Mutations in a minibinder against a BON domain-containing protein

The target was a BON domain-containing protein from unclassified Bdellovibrionales.

Target sequence: MKKTYTRLEINQMVRRNLQANCIDLTQVNYSSSLRTIRLYGRLVKNTGKDLVIKEIENIMRVLQAIPGIMDITFDLDNWNISAGSITPKGSKKKDEKKKEENAHKEPNTMPDDLE

Starting binder sequence: SRRMSKEAYIRVIMEMDDFTESQKRRLERAILKSPEKELSERELKRIFRKVFPSLNENNIEDFAEEIRERINQ

In silico complex, binder last:
């Protein structure tokens, strides 16, 4: 019967955790309910430095420790987070915009002549 | 819909740890562009949408609620 945190209090805890990890609070969005926190948008640092997996693990750990929270859901544009797996979305090479699936190597382009 | 002075909004925003100094200055400049001496919370939310277009409405509302609570403390 006692102390459950209000939505505002939970959101403050979320913001404080994100800010402690130097996350840009203008790029990430969150919502909370009685038992669930959802993060969406982009998870990026406000320092220009790359976010590393250990920092994401720390964010998850602290958020899961908030009393009353049963689940943390991630629906981020730049990270895939699932049970036991944290990988960047768009970990593509430099030429992501170009089709690197060259449908066919042009055999008539200057074929290399052995020798 | 309560109206608060621009100075009160700016003071609270500057005290919050939620934003970088650059982001705080952008909010301050946008608040000071308004010709009114006071702003409603609706007007404050509109400024947040303009300055930070990646924020969704739920997060803007949460920032506005926290600012209101800090002003009223």
């Amino acid at each position: 019967m006692k102390k459950t945190y209000t939505r505002l209090e939970i959101n403050q805890m979320v913001r404080r955790n994100l800010q402690a990890n130097c996350i840009d609070l203008t790029q990430v969005n969150y919502s909370s309910s009685l038992r669930t926190i959802r993060l969406y948008g982009r998870l990026v640092k406000n320092t220009g430095k790359d976010l590393v997996i250990k920092e994401i693990e720390n964010i998850m750990r602290v958020l899961q420790a908030i009393p009353g929270i049963m689940d943390i859901t991630f629906d981020l544009d730049n990270w895939n987070i699932s049970a036991g797996s944290i990988t960047p979305k768009g970990s593509k090479k430099k030429d992501e915009k170009k089709k690197e699936e060259n449908a066919h190597k042009e055999p008539n382009t200057m074929p290399d002549d052995l020798e | 819909s309560r109206r608060m002075s621009k100075e009160a909004y700016i003071r609270v925003i500057m005290e919050m740890d939620d934003f970088t100094e650059s982001q705080k200055r952008r909010l301050e400049r946008a608040i000071l562009k308004s010709p009114e001496k006071e702003l409603s919370e609706r007007e404050l939310k509109r400024i947040f949408r303009k300055v930070f277009p990646s924020l969704n409405e739920n997060n803007i509302e949460d920032f506005a609620e926290e600012i209101r609570e800090r002003i009223n403390q």

All structures and effects on binding described here were computed, and none has been checked by experiment.

1. The first mutant combined Asn58Ser and Asp62Glu in helix 4 of the binder. Asn58 had no lasting contact with the target, while Asp62 formed a salt bridge with target Arg7 and a hydrogen bond to Asn11. In essence, the pair pushed predicted binding downward, and the starting sequence remained the working design. Ser58 found no steady partner. Glu62 lay against target Leu8 and Asn11, kept the Asn11 hydrogen bond and made a backbone hydrogen bond with Arg15, but no longer paired with Arg7. The longer side chain may have misplaced the charge, although the two mutations were not separated.

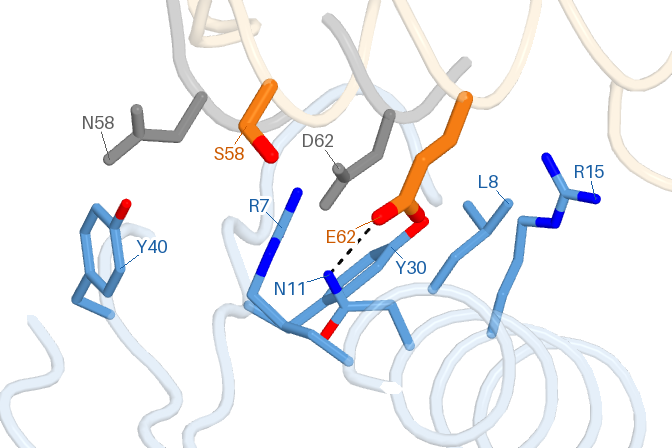
Asp62Glu and Asn58Ser, with old side chains in gray, new ones in orange, and target Arg7, Leu8, Asn11, Arg15, Tyr30 and Tyr40 in blue. Dashes in these pictures mark polar contacts in a single prediction; the text follows the consensus of the predictions, so the two can differ.

2. Phe63Arg replaced an aromatic ring in binder helix 4 that rested against target Arg15. The computed binding outlook was strongly negative, and the mutation was dropped. The mutant could not be placed on the target with confidence. Loss of the ring was a plausible cause, perhaps aggravated by setting one positive charge beside another.

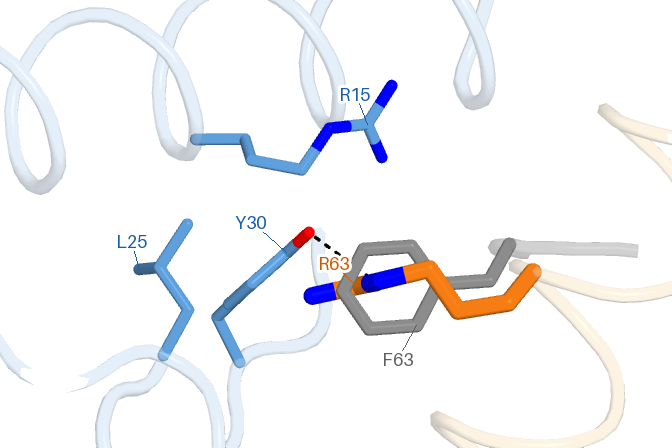
Phe63Arg with target Arg15, Leu25 and Tyr30.

3. Asn56Ser shortened a residue in the binder loop preceding helix 4. Asn56 lay against target Asn29 and Tyr40, with a backbone hydrogen bond to the former and a hydrogen bond to the latter. The mutant's predicted grip was tighter than before, and it became the working design. Ser56 preserved these contacts and added a hydrogen bond to target Asn29, suggesting that a small hydroxyl group fitted these strand residues better than an amide. The gain came even though binder Arg70 now approached the like-charged target Arg16.

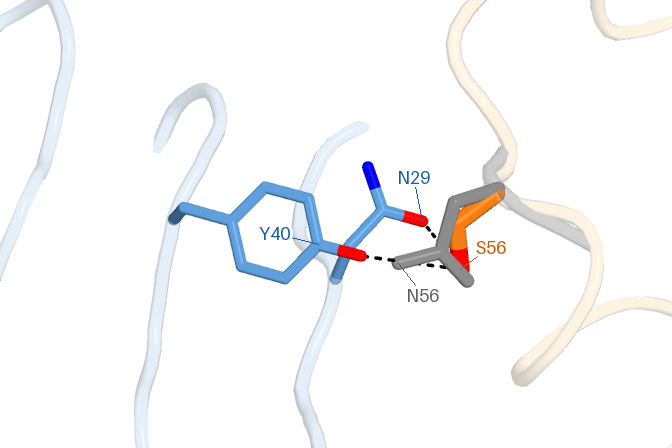
Asn56Ser with target Asn29 and Tyr40, the old binder superimposed on the new pose.

4. Asp18Lys and Leu55Val altered separate loops of the binder. Asp18 formed a salt bridge with target Arg15 and touched Leu25, while binder Leu55 leaned on target Thr26. Introduced together, the mutations severely impaired modeled binding, and neither was kept. No reliable arrangement of the complex emerged. Charge reversal beside the arginine and shortening of the leucine were both possible causes, which this mutant could not distinguish.

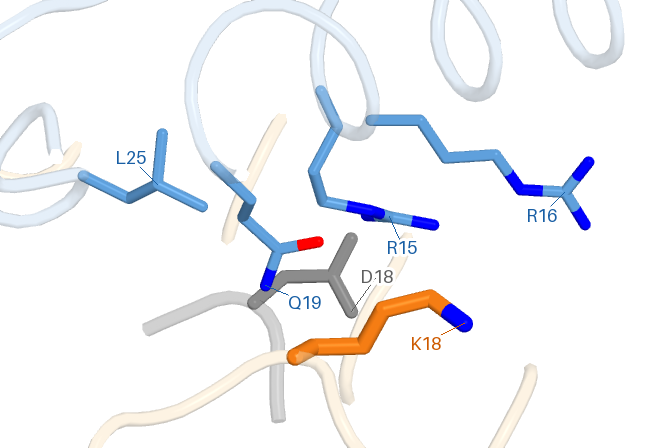
Asp18Lys with target Arg15, Arg16, Gln19 and Leu25.

5. Asn59His changed a residue early in binder helix 4. Asn59 sat against target Asn29 and Tyr30, hydrogen bonding to Asn29 and to the backbone of Tyr30. The mutation drove predicted binding sharply downward and was discarded. The model gave no trustworthy placement for the binder. An imidazole ring may have been too bulky to reproduce the amide's bonds so close to the target strand.

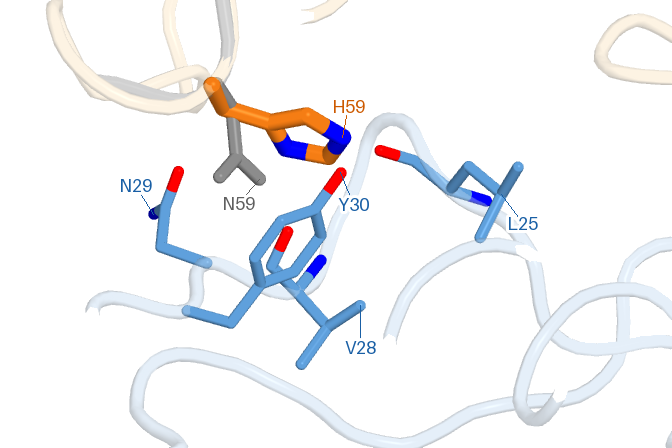
Asn59His with target Leu25, Val28, Asn29 and Tyr30.

6. Arg42Lys was paired with Asn59Thr. Arg42, in binder helix 3, had no persistent target contact, whereas Asn59 engaged target Asn29 and Tyr30. The predicted outlook for binding was positive, and both mutations entered the working design. Lys42 likewise made no steady contact, and Thr59 reproduced the asparagine's packing and hydrogen bonds. Elsewhere, binder Arg70 no longer lay close to target Arg16. Relief of that repulsion or a better fit of the compact threonine may have helped, but neither mutation could be credited alone.

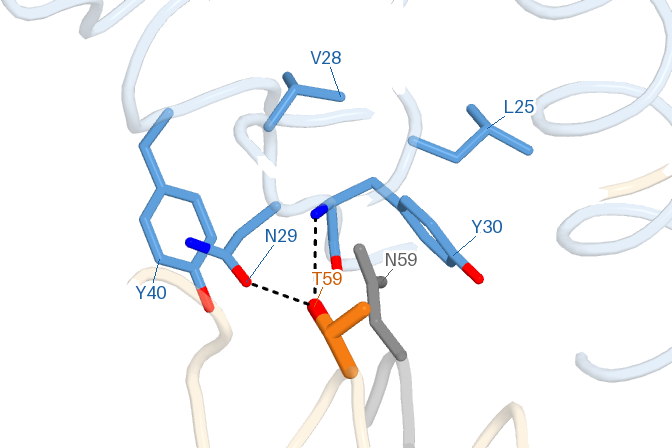
Asn59Thr with target Leu25, Val28, Asn29, Tyr30 and Tyr40.

7. Asp18Ser and Ser56Lys came together in the binder's loops. Asp18 paired with target Arg15 and touched Leu25, and binder Ser56 was hydrogen bonded to target Asn29 and Tyr40. The mutant's modeled grip was far looser than before, so the working design stood. Its position on the target was too uncertain to assign contacts. A long lysine probably fitted poorly where serine had nestled, though removal of the aspartate might also have contributed.

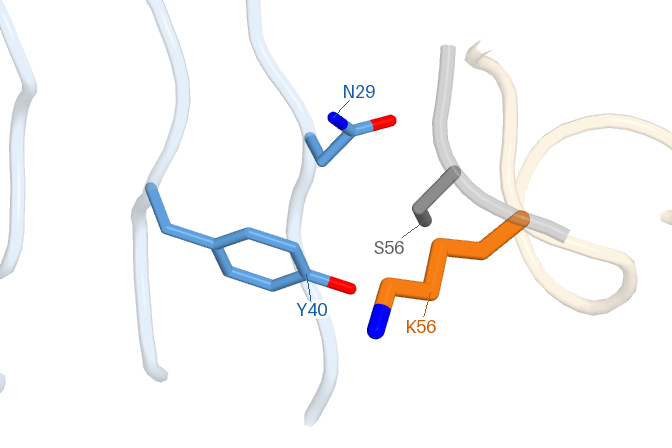
Ser56Lys with target Asn29 and Tyr40.

8. Phe52Met exchanged a binder loop residue that lay against target Thr26. In this binder, the mutation greatly impaired predicted binding and was not retained. No dependable bound structure was obtained. Since methionine is also nonpolar, the result suggested that hydrophobicity was insufficient here and that the size or flat shape of the ring mattered.

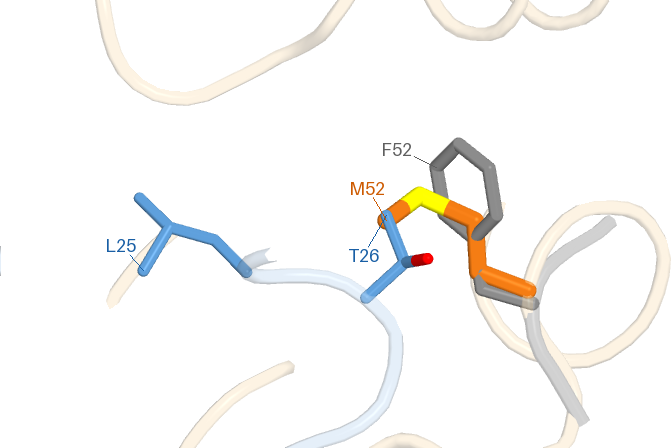
Phe52Met, overlaid on the earlier design's pose, with target Leu25 and Thr26.

9. Asn58Glu placed an acid near the start of binder helix 4, where Asn58 only grazed target Tyr30, Ser31 and Tyr40. The mutation pushed computed binding upward and was carried into the working design. Glu58 formed a salt bridge with target Arg7, rested on Ser31 and hydrogen bonded to Tyr40. Greater reach and a negative charge apparently turned a marginal position into a productive one.

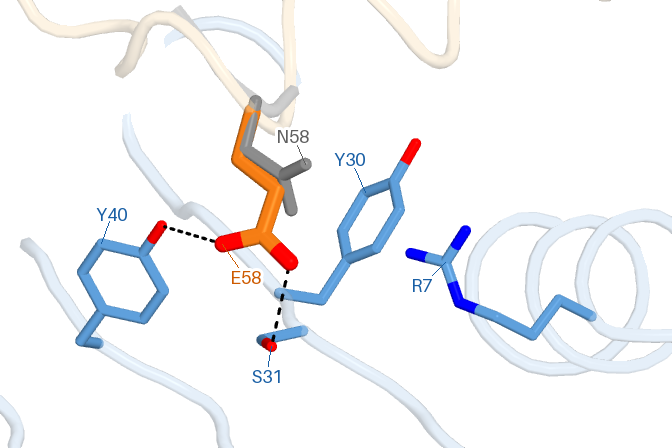
Asn58Glu with target Arg7, Tyr30, Ser31 and Tyr40.

10. Glu66Lys reversed a charge farther along binder helix 4. Glu66 touched and hydrogen bonded to target Gln12 and formed a salt bridge with Arg15. The modeled binding outlook was negative, and glutamate was retained. Lys66 put a positive charge near target Arg15 and gave up the Gln12 contacts. Binder Asp17 gained a hydrogen bond to target Gln19, but binder Glu58 lost its bond to target Tyr40, and binder Glu69 left target Leu8. Turning attraction into repulsion was the likeliest source of the decline.

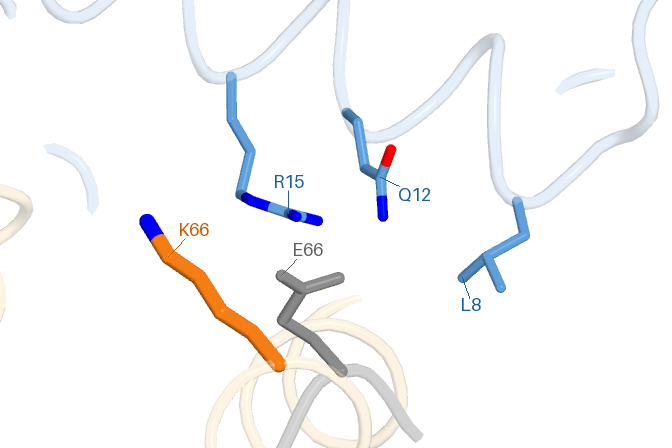
Glu66Lys with target Leu8, Gln12 and Arg15.

11. Asp62Asn and Phe63Gly changed neighbors in binder helix 4. By this stage Asp62 touched and hydrogen bonded to target Asn11 and Tyr30 and formed a salt bridge with Arg15, the residue on which binder Phe63 rested. The predicted hold on the target was much weaker than before, and the pair was set aside. The complex could not be modeled with confidence. Target Arg15 was presumably deprived of both a charge partner and a packing surface, and glycine may also have destabilized the helix.

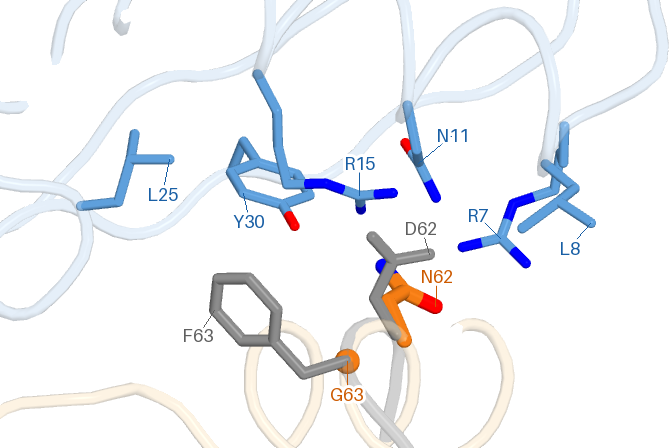
Asp62Asn and Phe63Gly, overlaid on the earlier design's pose, with target Arg7, Leu8, Asn11, Arg15, Leu25 and Tyr30.

12. Phe63Asp substituted an acid for the binder ring lying against target Arg15. Once introduced, it severely impaired computed binding, and the working design was unchanged. No credible binding geometry was found. Aspartate could in principle pair with arginine, yet it fared poorly just as Phe63Arg had, implying that the position needed nonpolar bulk more than a charge of either sign.

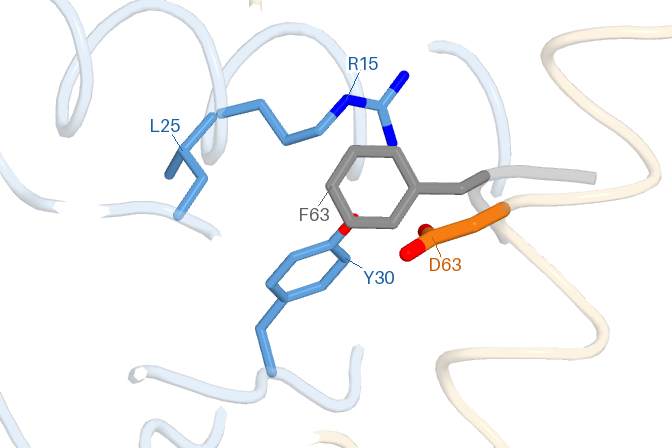
Phe63Asp, overlaid on the earlier design's pose, with target Arg15, Leu25 and Tyr30.

13. Asp18Tyr replaced the binder loop acid that paired with target Arg15 and touched Leu25. The mutation moved predicted binding essentially nowhere, and Asp18 stayed in the working design. Tyr18 lacked the salt bridge but lay against target Arg15, Arg16 and Leu25. The broader packing seemingly compensated for the lost charge pair, so an acid did not appear indispensable at this position.

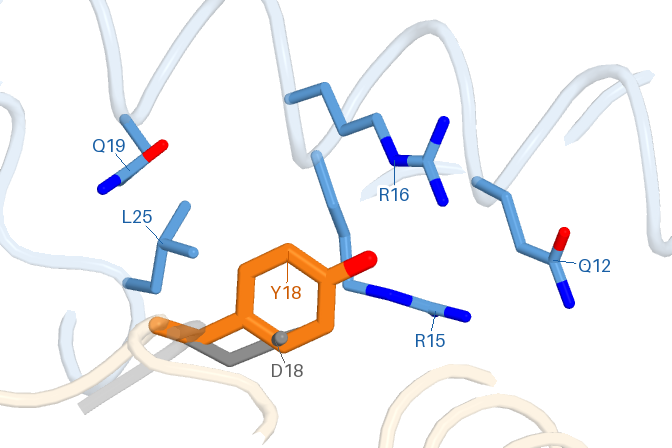
Asp18Tyr with target Gln12, Arg15, Arg16, Gln19 and Leu25.

14. Asp17Asn neutralized the adjacent binder loop residue, which made a backbone hydrogen bond with target Gln19. The outlook for binding was predicted to be strongly negative, and the mutation was left behind. Asn17 kept that bond. Elsewhere, binder Ser54 lost a hydrogen bond to target Gln27, and binder Glu66 and Glu69 lost their packing against target Gln12 and Leu8, respectively. The local contacts did not explain so large an effect, although the distant losses hinted at a shift in how the binder was seated.

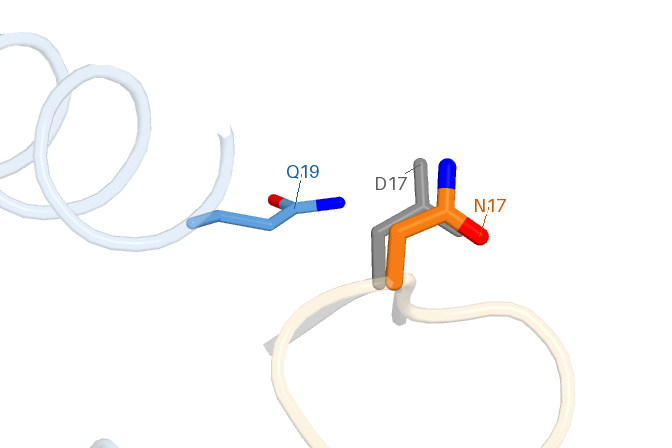
Asp17Asn with target Gln19.

15. Leu55Val, this time alone, shortened the binder loop residue that leaned on target Thr26. The mutant's computed grip was far looser than before, and leucine was kept. Its placement on the target was unreliable. Valine branches closer to the backbone and may have failed to fill the same space or to support the loop's shape. This mutation could therefore have accounted for the decline of mutant 4, leaving the effect of Asp18Lys unresolved.

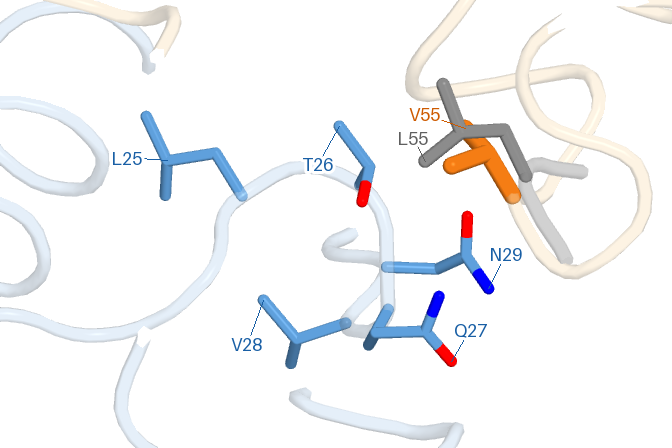
Leu55Val, overlaid on the earlier design's pose, with target Leu25, Thr26, Gln27, Val28 and Asn29.

16. Phe52Leu put a branched aliphatic side chain in place of the binder ring touching target Thr26. The substitution greatly impaired modeled binding and was not adopted. No well-defined complex was predicted. Together with Phe52Met, this supported a need for the aromatic ring, whether to meet the threonine or to hold the binder's own loop in position.

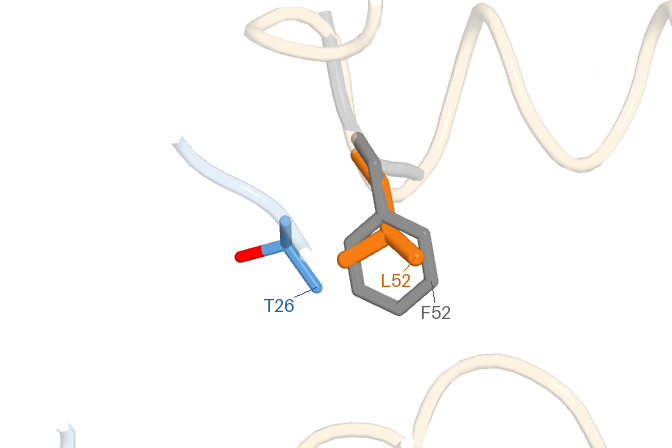
Phe52Leu, overlaid on the earlier design's pose, with target Thr26.

17. Thr59Asn, a return to the starting residue, was combined with Asp62Asn in binder helix 4. Thr59 hydrogen bonded to target Asn29 and the Tyr30 backbone, while binder Asp62 engaged target Asn11, Tyr30 and Arg15. The pair sent predicted binding steeply downward, and neither mutation was carried forward. Asn59 held on to target Asn29 but lost Tyr30, and binder Asn62 merely brushed target Arg7 and Asn11. Binder Glu58 also lost its bond to target Tyr40, and binder Phe63 and Glu66 ceased to pack against target Arg15 and Gln12, respectively. Because Asn59 had been tolerated earlier, loss of the Asp62 charge was the stronger suspect, though it was not tested alone.

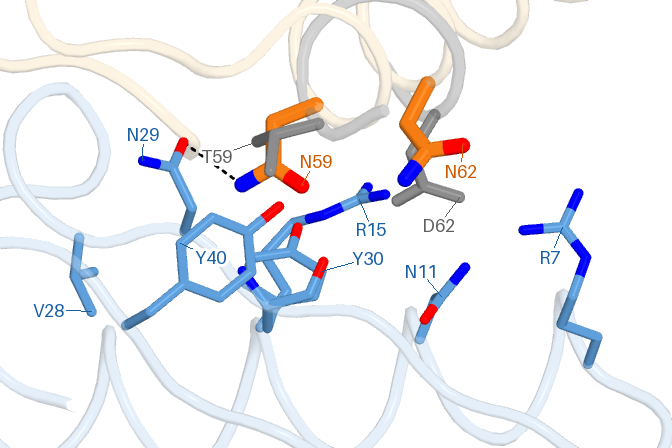
Thr59Asn and Asp62Asn with target Arg7, Asn11, Arg15, Val28, Asn29, Tyr30 and Tyr40.

18. Phe63Thr set a small, uncharged residue where the binder's ring met target Arg15. The computed outlook for binding was decidedly negative, a large drop, and Phe63 was retained. The model could not settle on a bound arrangement. As basic, acidic and neutral replacements had all fared badly, loss of the large ring was their most probable common defect.

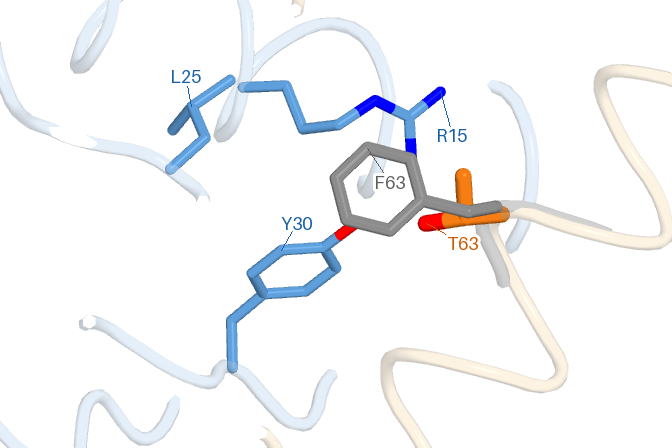
Phe63Thr, overlaid on the earlier design's pose, with target Arg15, Leu25 and Tyr30.

19. Gln23Arg and Phe52Val altered binder residues that both touched target Thr26. Gln23, in helix 2, also hydrogen bonded to target Asp24 and Thr26. The mutant's predicted grip was much looser than before, and the working design stayed as it was. No contacts could be assigned with confidence. Valine might have sufficed to cause the loss, given the other replacements of Phe52, so whether an arginine could usefully pair with target Asp24 remained unknown.

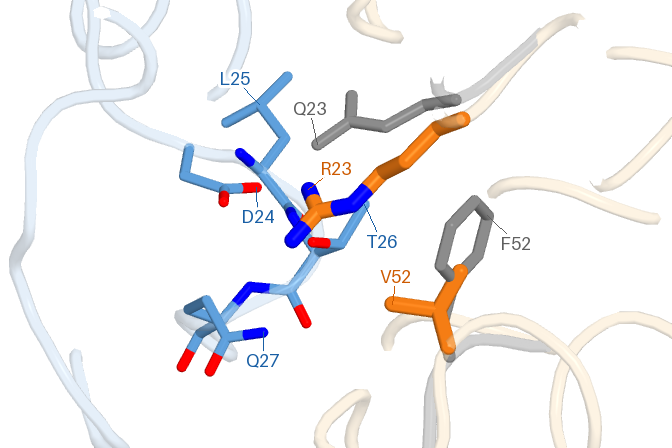
Gln23Arg and Phe52Val, overlaid on the earlier design's pose, with target Asp24, Leu25, Thr26 and Gln27.

The best design overall carried Arg42Lys, Asn56Ser, Asn58Glu and Asn59Thr. It was predicted to bind far better than the starting design, and its interface was modeled with confidence.

Final binder sequence: SRRMSKEAYIRVIMEMDDFTESQKRRLERAILKSPEKELSEKELKRIFRKVFPSLSEETIEDFAEEIRERINQ

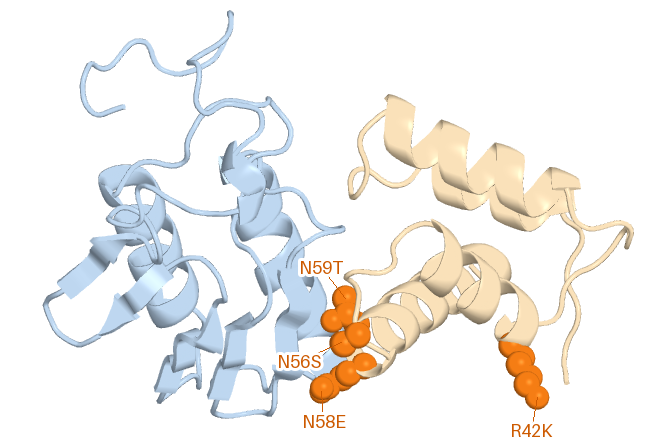
The whole final complex, with the target in pale blue, the binder in pale orange, and side chains that differ from the start as orange spheres.

The predictions favored a binder that met the target's basic helix with acids and an aromatic ring. Binder Glu58 paired with target Arg7, while binder Asp62 and Glu66 paired with target Arg15 and binder Phe63 lay against it. Binder position 18 was more permissive, accepting aspartate or tyrosine about equally, whereas position 17 strongly preferred aspartate to asparagine for reasons that remained unclear.

At the target's Thr26 loop, the models favored keeping the large nonpolar side chains of binder Phe52 and Leu55, which shared that site with binder Phe19 and the hydrogen-bonding Gln23. Along the target strands bearing Asn29, Tyr30 and Tyr40, they favored small hydrogen-bonding residues: serine at binder position 56 and, less certainly, threonine at 59.

The binder changes to avoid, on these predictions, were removing the ring at 52 or 63, shortening Leu55, placing histidine at 59, neutralizing Asp17 and reversing the charge of Glu66. Lysine at 56 and glutamate or asparagine at 62 were also disfavored, although that evidence came only from double mutants.